Designing a minibinder for a Campylobacter acetyltransferase

The target is the [ribosomal protein bS18]-alanine N-acetyltransferase of Campylobacter.

Target sequence: MLNLQQANLSDISELCELENSVFDEFNFPLSKANFRYHIQKNYLIKAVYDEQIWGYILVLIKFKVPRIYSLAVSNKARGKGVGKALIQKVCDDFVRLRLEVRADNQNAISLYEKFGFKTQKIIKNYYPDSCDALEMTKAQDAF

Starting binder sequence: MEELDISEMSEEEKELLIQFAEEGDPNGYIRILLKHYARKNGLKVDQKKLQQILADLLIEYVEEGLDFDEAGEKTRKEFPSVFDKYPELVEKQ

A model of the two together, with the target as the first chain:
């Protein structure tokens, strides 16, 4: 059974192993210092299955609209809905969310659109390879 | 090596820098600085490793009690000394 819970400092080594195992040449993997910093100052949820971390989602919460900063899912957890469960969790926990996504990553864009994110602007040459970013936002409906 | 100077950054880049500082995002903060530095001066090193080292340095200053802006400024001023501490960053020509 998949269990979603806040990460703690004892998880850092396992989070780093996961992060490096899903390396994407267009993203920079978070270091141990990064995970220590964000576990202490931000919102980091681990997805645990069979006592192993199968994924995580990191949200920066210090300013204005919380920002989905990083999402990683283990290769062995593909097709099991871990990424969607993590996104749903943070959508449930925050009234407003934003993120940046590569303009050439249609799969990620489509996924976030299904959760109600909408593109707000394009940030030119945002990534190291000069790919543009889409800034996307979501807000829960108010009654 | 020069310090990571922000005075000639575009207004868009300055806005992103400020946003990353206010959000407490060390990696974003360093990435924009290095993008500007590389455009102005060239940069012939492993930029992923350099970014990681500088972002970790900034984090360490915050953990020592500096606020993000103070940590960022100190990191920018110490940029040249990073190459003395991590000589593996310098690629052979």
């Amino acid at each position: 059974m998949l269990n979603l819970q806040q990460a703690n400092l004892s998880d850092i080594s396992e989070l780093c192993e996961l992060e490096n195992s899903v390396f994407d040449e267009f993203n920079f993997p978070l270091s141990k210092a990064n995970f220590r910093y964000h576990i202490q100052k931000n919102y980091l949820i681990k997805a645990v299955y069979d006592e192993q971390i199968w994924g995580y989602i990191l949200v920066l919460i210090k300013f204005k609209v919380p920002r989905i900063y990083s999402l990683a899912v283990s290769n062995k957890a593909r097709g099991k809905g871990v990424g969607k469960a993590l996104i749903q969790k943070v959508c449930d926990d925050f009234v407003r969310l934003r993120l940046e996504v590569r303009a050439d990553n249609q799969n990620a864009i489509s996924l976030y659109e299904k959760f109600g994110f909408k593109t707000q602007k394009i940030i030119k040459n945002y990534y190291p390879d000069s790919c543009d970013a889409l800034e996307m936002t979501k807000a829960q409906d108010a009654f | 090596m020069e310090e990571l100077d922000i005075s000639e950054m575009s207004e868009e880049e300055k806005e992103l820098l400020i946003q990353f500082a206010e959000e407490g995002d060390p990696n974003g903060y360093i990435r924009i600085l290095l993008k500007h530095y590389a455009r102005k001066n060239g940069l012939k090193v492993d930029q992923k490793k350099l970014q990681q080292i500088l972002a970790d340095l900034l984090i360490e200053y915050v953990e020592e009690g500096l606020d993000f802006d103070e940590a960022g400024e100190k990191t920018r001023k110490e940029f040249p000394s990073v190459f003395d501490k991590y000589p593996e960053l310098v690629e052979k020509q």

All structures and outcomes here come from computational prediction, not measurement, and real binding may differ.

Step 1 makes the change E12V in the binder's first helix, where Glu12 only grazes the target's Ile123. Predicted binding is sharply reduced, and the starting design remains the baseline. The variant cannot be placed on the target with confidence. So faint a contact does not explain the loss, though valine, being branched close to the backbone, may suit the helix less well than glutamate.

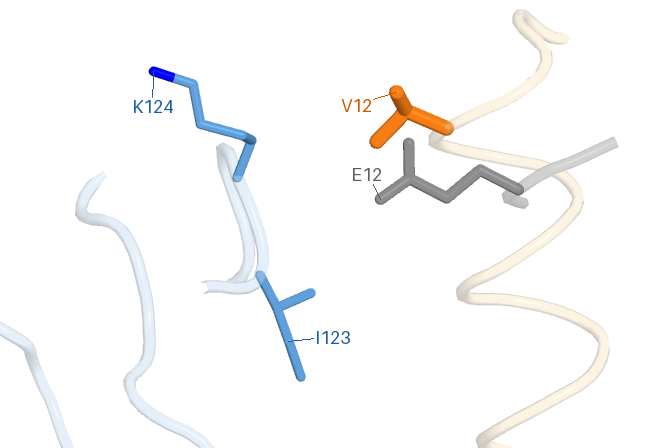
E12V near target Ile123 and Lys124, with the old side chain gray, the new one orange and target residues blue. Throughout, dashed lines are the polar contacts of just the one model drawn; the description keeps to bonds found in a majority of the models.

Step 2 combines E22I, G24R, R31A and I59V. The binder's Glu22 lies against target Phe63, and the backbone of its loop residue Gly24 hydrogen-bonds to target Tyr37. Arg31, in helix 2, hydrogen-bonds to target Tyr126 and rests against that ring and Pro128, while Ile59, in helix 3, meets the target's Ala33, Asn34 and Tyr37. The variant ranks far lower and is dropped. No reliable pose emerges. Arginine may crowd a loop that accommodates glycine, but no single change can be blamed.

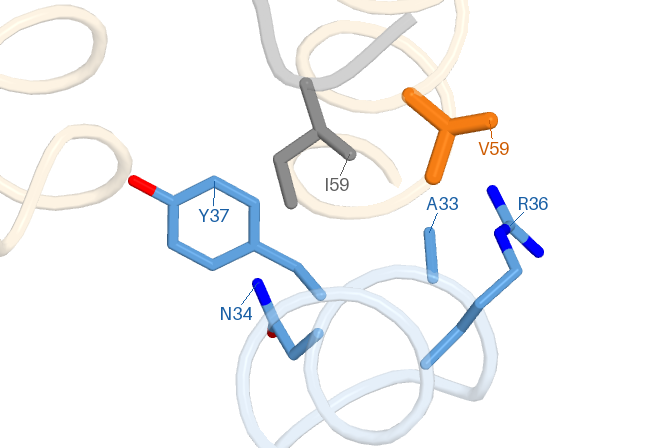
I59V, overlaid on the earlier design's pose, with target Ala33, Asn34, Arg36 and Tyr37.

Step 3 tries N27H near the start of helix 2, where the binder's Asn27 hydrogen-bonds to the target's Asn34. The modelled interface deteriorates badly, so Asn27 stays. His27 leans against target Phe28 instead, and the binder's Asp56 picks up a hydrogen bond to Asn34. The likely reading is that a compact amide fits here in a way that a bulkier ring cannot, and that the substitute bond does not compensate.

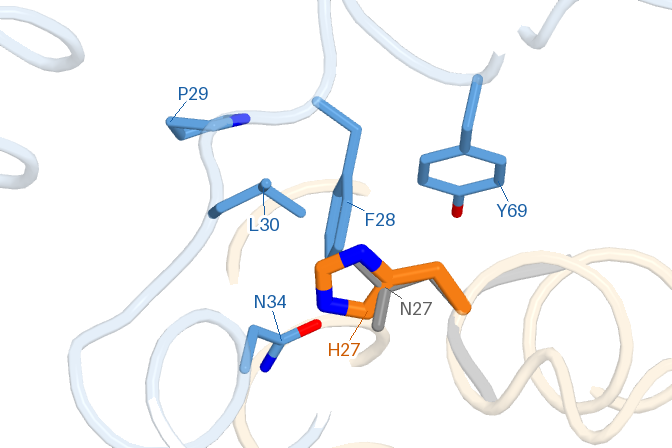
N27H among target Phe28, Pro29, Leu30, Asn34 and Tyr69.

Step 4 brings together L16Q, E23P, E63Y and F68M. The binder's Leu16 brushes target Ile123 and Tyr126, and its Phe68 brushes target Tyr37. Glu23 lies against the target's Phe63 and forms salt bridges with Arg67 and Arg98, while Glu63 pairs with target Arg36. Predicted affinity falls steeply and the baseline holds. The complex is too uncertain to show new contacts. Removing acidic partners from the target's arginines is a plausible cause, as is putting proline in a helix, but these cannot be separated.

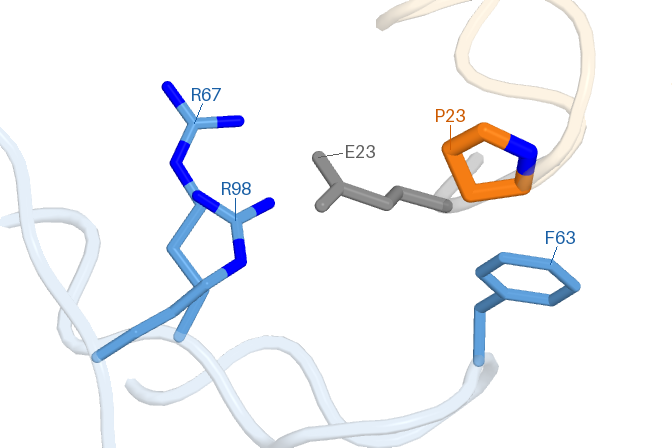
E23P, overlaid on the earlier design's pose, with target Phe63, Arg67 and Arg98.

Step 5 is Q47Y, in helix 3, where the binder's Gln47 has no consistent contact with the target. Predicted binding is improved, and this variant becomes the baseline. Tyr47 settles against the target's Phe28 and Pro128. Aromatic rings pack well with each other and with proline, so the gain probably comes from covering nonpolar surface without giving up an existing contact.

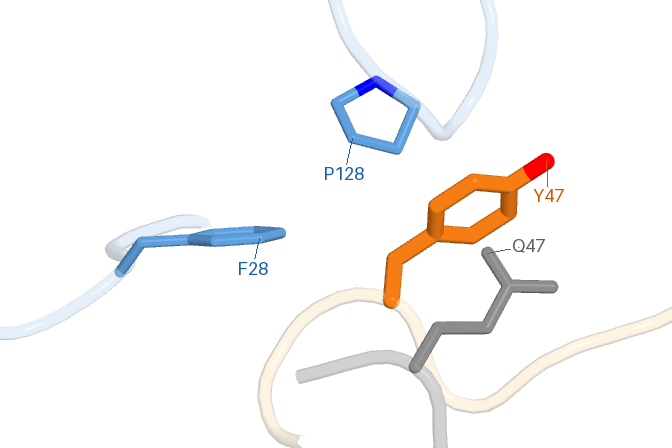
Q47Y beside target Phe28 and Pro128.

Step 6 tests E22Q in helix 1, where the binder's Glu22 rests against target Phe63. The variant ranks about level with the baseline and is not adopted. Gln22 makes the same contact. The two side chains have nearly the same shape, which suggests that the negative charge contributes little here.

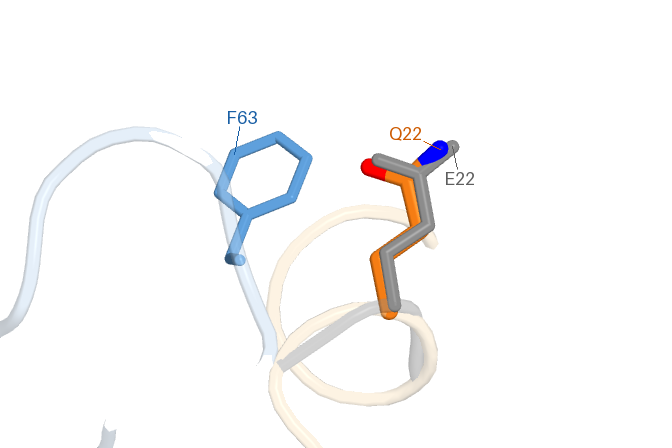
E22Q next to target Phe63.

Step 7 applies E23F, K35R, Q51M and V62D. The binder's Glu23 bridges to target Arg67 and Arg98, and its Lys35 hydrogen-bonds to the backbone of target Asn125. Gln51 touches the target's Phe28, and Val62 just reaches the target's Tyr37 and Lys41. This design scores far below the baseline and is set aside. Its position on the target is unresolved. Phenylalanine cannot replace the salt bridges of Glu23, although the other changes may share the responsibility.

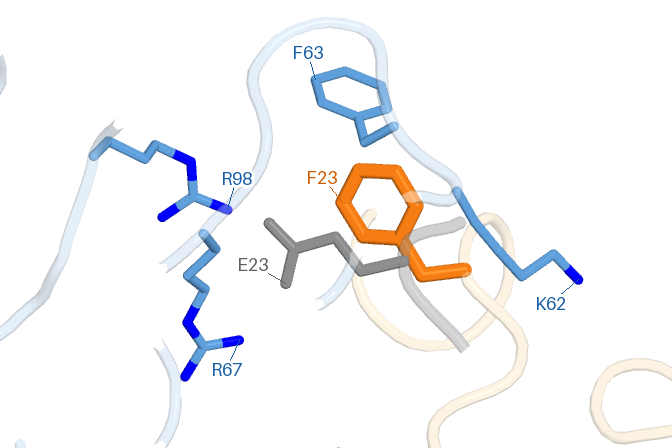
E23F, overlaid on the earlier design's pose, with target Lys62, Phe63, Arg67 and Arg98.

Step 8 introduces D56W in helix 3. The binder's Asp56 hydrogen-bonds to target Ser31 and sits against target Ala33. Predicted affinity falls a long way, and Asp56 is retained. The prediction yields no trustworthy arrangement of the two proteins. Tryptophan removes the carboxylate that accepts the serine's hydrogen bond, and it is probably too large for so close an approach.

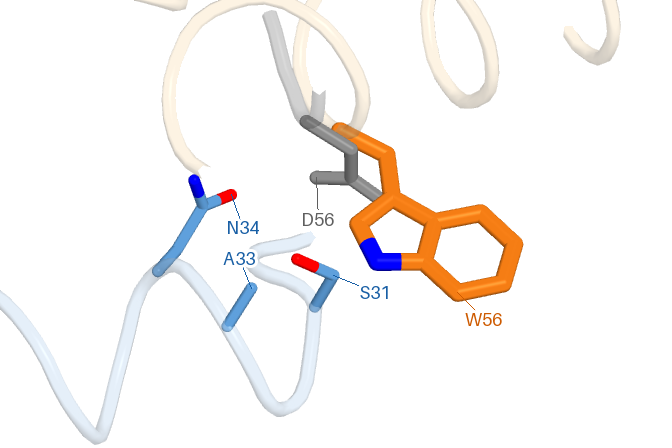
D56W with target Ser31, Ala33 and Asn34.

Step 9 groups E23Q, N27E, R31M and K35R. In the baseline, the binder's Glu23 pairs with target Arg67 and Arg98, while Asn27, Arg31 and Lys35 hydrogen-bond to the target's Asn34, Tyr126 and Asn125 backbone, respectively. The variant ranks much lower and is discarded. Again there is no dependable pose. Neutralizing Glu23 and lengthening residue 27 are both reasonable suspects, but neither is tested alone here.

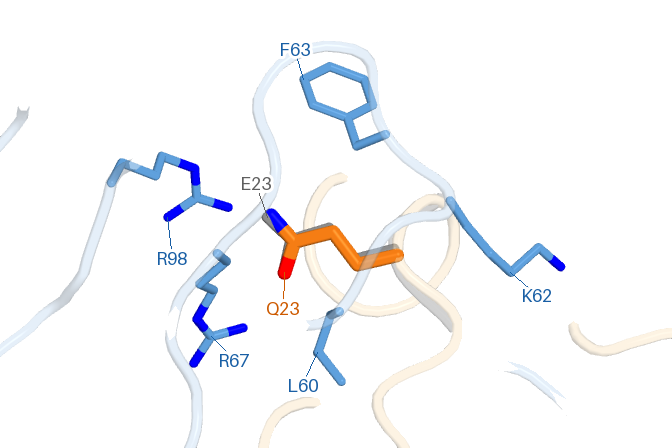
E23Q, overlaid on the earlier design's pose, with target Leu60, Lys62, Phe63, Arg67 and Arg98.

Step 10 takes R31M by itself. Besides its hydrogen bond to target Tyr126 and its contact with that ring and Pro128, the binder's Arg31 lies near the similarly charged target Arg67. Predicted binding is essentially unchanged, and the baseline keeps Arg31. Met31 touches the target's Phe28 and Pro128. New nonpolar contact and relief from repulsion may offset the lost hydrogen bond. This change alone is therefore unlikely to account for step 9.

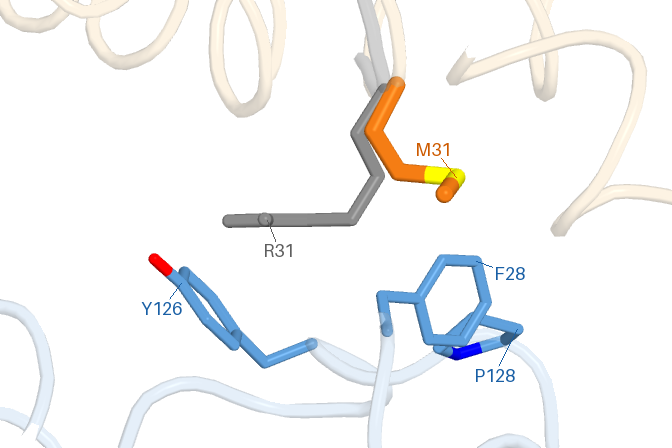
R31M among target Phe28, Tyr126 and Pro128.

Step 11 makes F20H in helix 1, where the binder's Phe20 lies against target Tyr126. The modelled interface holds roughly steady, and the change is not carried forward. His20 makes only glancing contact with the target's Arg67 and Tyr126. Apparently the close fit of the phenyl ring is dispensable, and a smaller, more polar ring will serve.

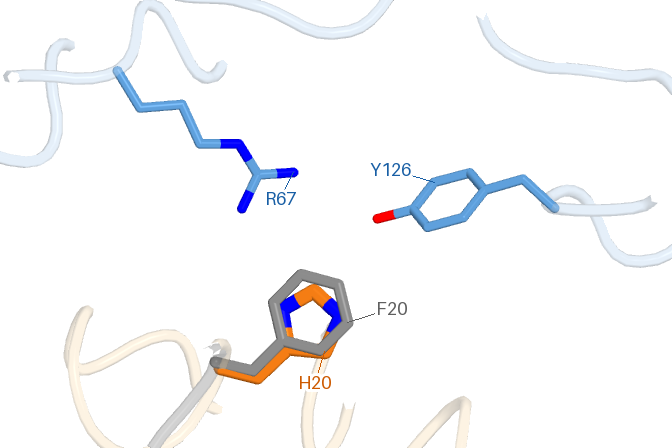
F20H near target Arg67 and Tyr126.

Step 12 combines L16F, E23A, D25T and K35H. The binder's Leu16 has no lasting target contact in this baseline, Glu23 bridges to target Arg67 and Arg98, and Lys35 bonds to the target's Asn125 backbone. The binder's loop residue Asp25 nestles against target Leu60 and Tyr69, hydrogen-bonds to that tyrosine and forms a salt bridge with Arg67. Predicted binding is greatly reduced, leaving the baseline in place. The variant finds no convincing position. Stripping both acids from around Arg67 could explain this, though the other changes may contribute.

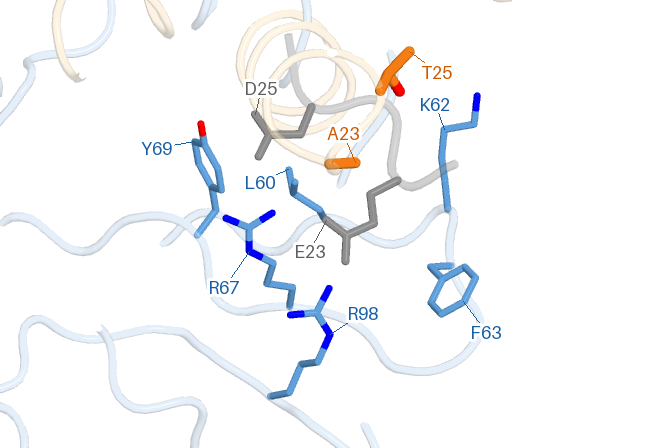
E23A and D25T, overlaid on the earlier design's pose, with target Leu60, Lys62, Phe63, Arg67, Tyr69 and Arg98.

Step 13 tries N27M, replacing the binder's amide that hydrogen-bonds to target Asn34. The result scores well below the baseline, a large loss, and is not kept. Met27 touches the target's Phe28 and Asn34 without that bond, and the binder's Asp56 again bonds to Asn34. Meanwhile, binder Tyr47 loses contact with target Phe28, and binder Glu63 no longer packs against target Arg36. As with histidine, a larger residue seems to sacrifice a well-placed hydrogen bond and disturb the surrounding fit.

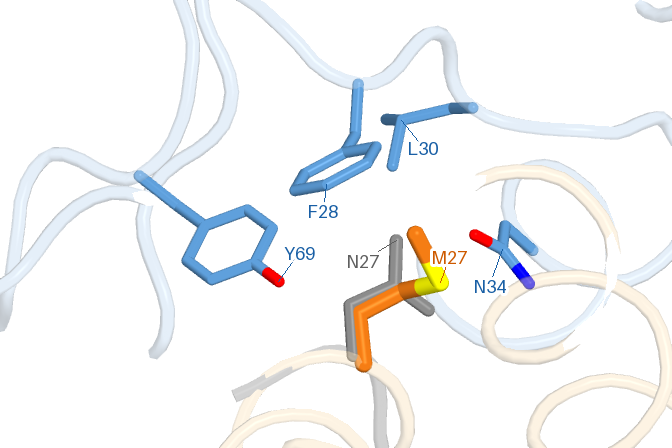
N27M among target Phe28, Leu30, Asn34 and Tyr69.

Step 14 is K48V in helix 3. The binder's Lys48 hydrogen-bonds to the backbone of target Glu25 and lies against target Phe28. Predicted affinity stays about the same, so Lys48 remains. Val48 keeps the Phe28 contact but cannot make the hydrogen bond. That bond may be worth little because water competes for it, leaving nonpolar contact as the more useful feature.

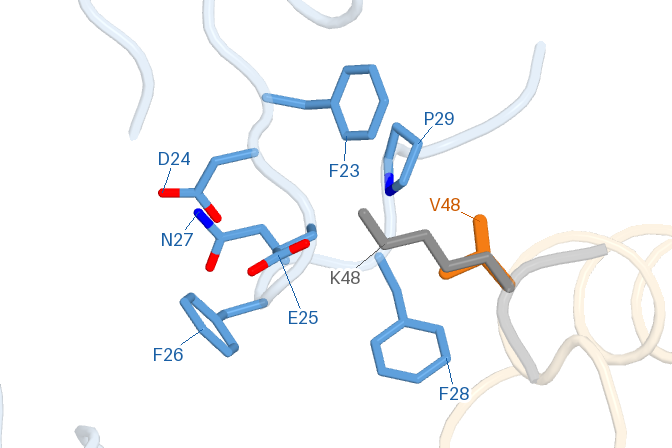
K48V beside the target stretch from Phe23 to Pro29.

Step 15 joins E2K, F20H, E22Q and K35M. The binder's Glu2 has no regular target contact, Phe20 rests against target Tyr126, Glu22 rests against target Phe63, and Lys35 bonds to the target's Asn125 backbone. The modelled interface improves, and all four changes enter the baseline.

Lys2 still makes no steady contact, Gln22 stays against target Phe63, and His20 now hydrogen-bonds to target Tyr126. Met35 lies along the target's Tyr126, Tyr127 and Pro128. Elsewhere, binder Leu16 settles against target Ile123, and binder Arg31 adds a bond to the Tyr126 backbone. Since F20H and E22Q were each neutral alone, a flexible nonpolar methionine on this ring-rich loop is an appealing explanation. However, K35M is not isolated, and E2K or the combination may matter.

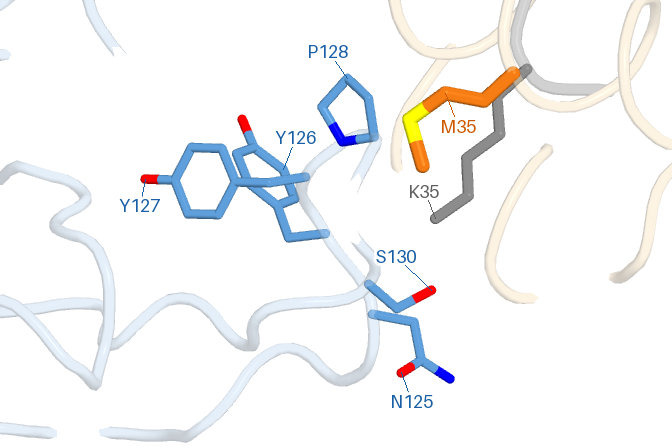
K35M with target Asn125, Tyr126, Tyr127, Pro128 and Ser130.

Step 16 applies E12G, E23M, R39N and V62S. The binder's Glu23 holds its salt bridges to target Arg67 and Arg98. The other contacts are faint: binder Glu12 with target Ile123 and Lys124, Arg39 with target Ser130, and Val62 with target Tyr37 and Lys41. The variant ranks far lower, and the baseline stands. No credible complex is predicted. The loss of Glu23's charge is again a candidate, but glycine can weaken a helix, and changing Glu12 alone was already costly.

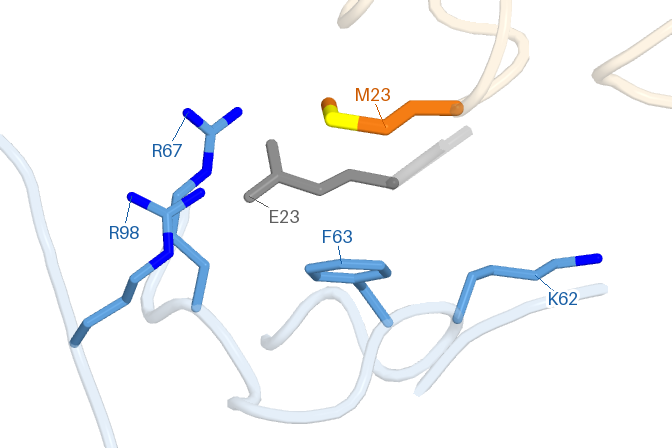
E23M, overlaid on the earlier design's pose, with target Lys62, Phe63, Arg67 and Arg98.

The best design overall comes from step 15 and carries E2K, F20H, E22Q, K35M and Q47Y. It ranks higher than the start, and its interface is predicted with confidence.

Final binder sequence: MKELDISEMSEEEKELLIQHAQEGDPNGYIRILLMHYARKNGLKVDYKKLQQILADLLIEYVEEGLDFDEAGEKTRKEFPSVFDKYPELVEKQ

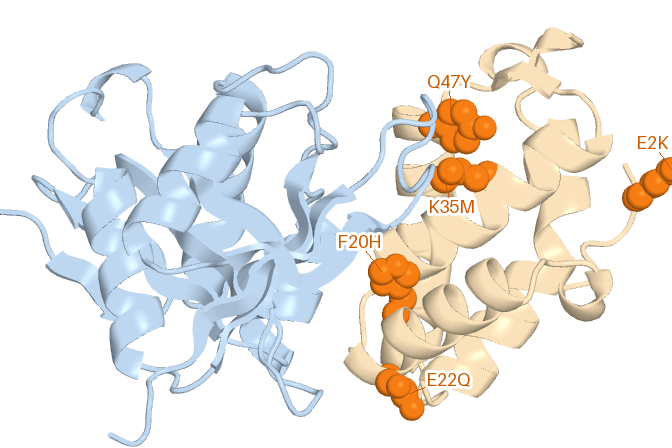
The final complex, with the target pale blue, the binder pale orange and side chains that differ from the start as orange spheres.

The predictions favor a binder that covers the target's Phe28 and its Tyr126 to Pro128 loop with aromatic or nonpolar side chains. Tyrosine at binder position 47 has the clearest support, and methionine at 35 belongs to a favorable combination. They also favor small polar residues facing the target's Asn34 and Ser31, namely Asn27 and Asp56, where every larger replacement fared much worse.

The target's arginines appear to want acidic partners: binder Glu23 for Arg67 and Arg98, Asp25 for Arg67, and Glu63 for Arg36. Every variant lacking one of these ranked far lower, though always with other changes present. The binder's Gly24, Pro26 and Ile59 meet target Tyr37 in both the starting and final models, but their separate contributions are untested.

Binder positions 20, 22, 31 and 48 each tolerate the one substitution tried alone. The predictions argue against bulk at 27 or 56, against removing the acids that face the arginines, and against assuming that a residue with little contact, such as Glu12, is free to change.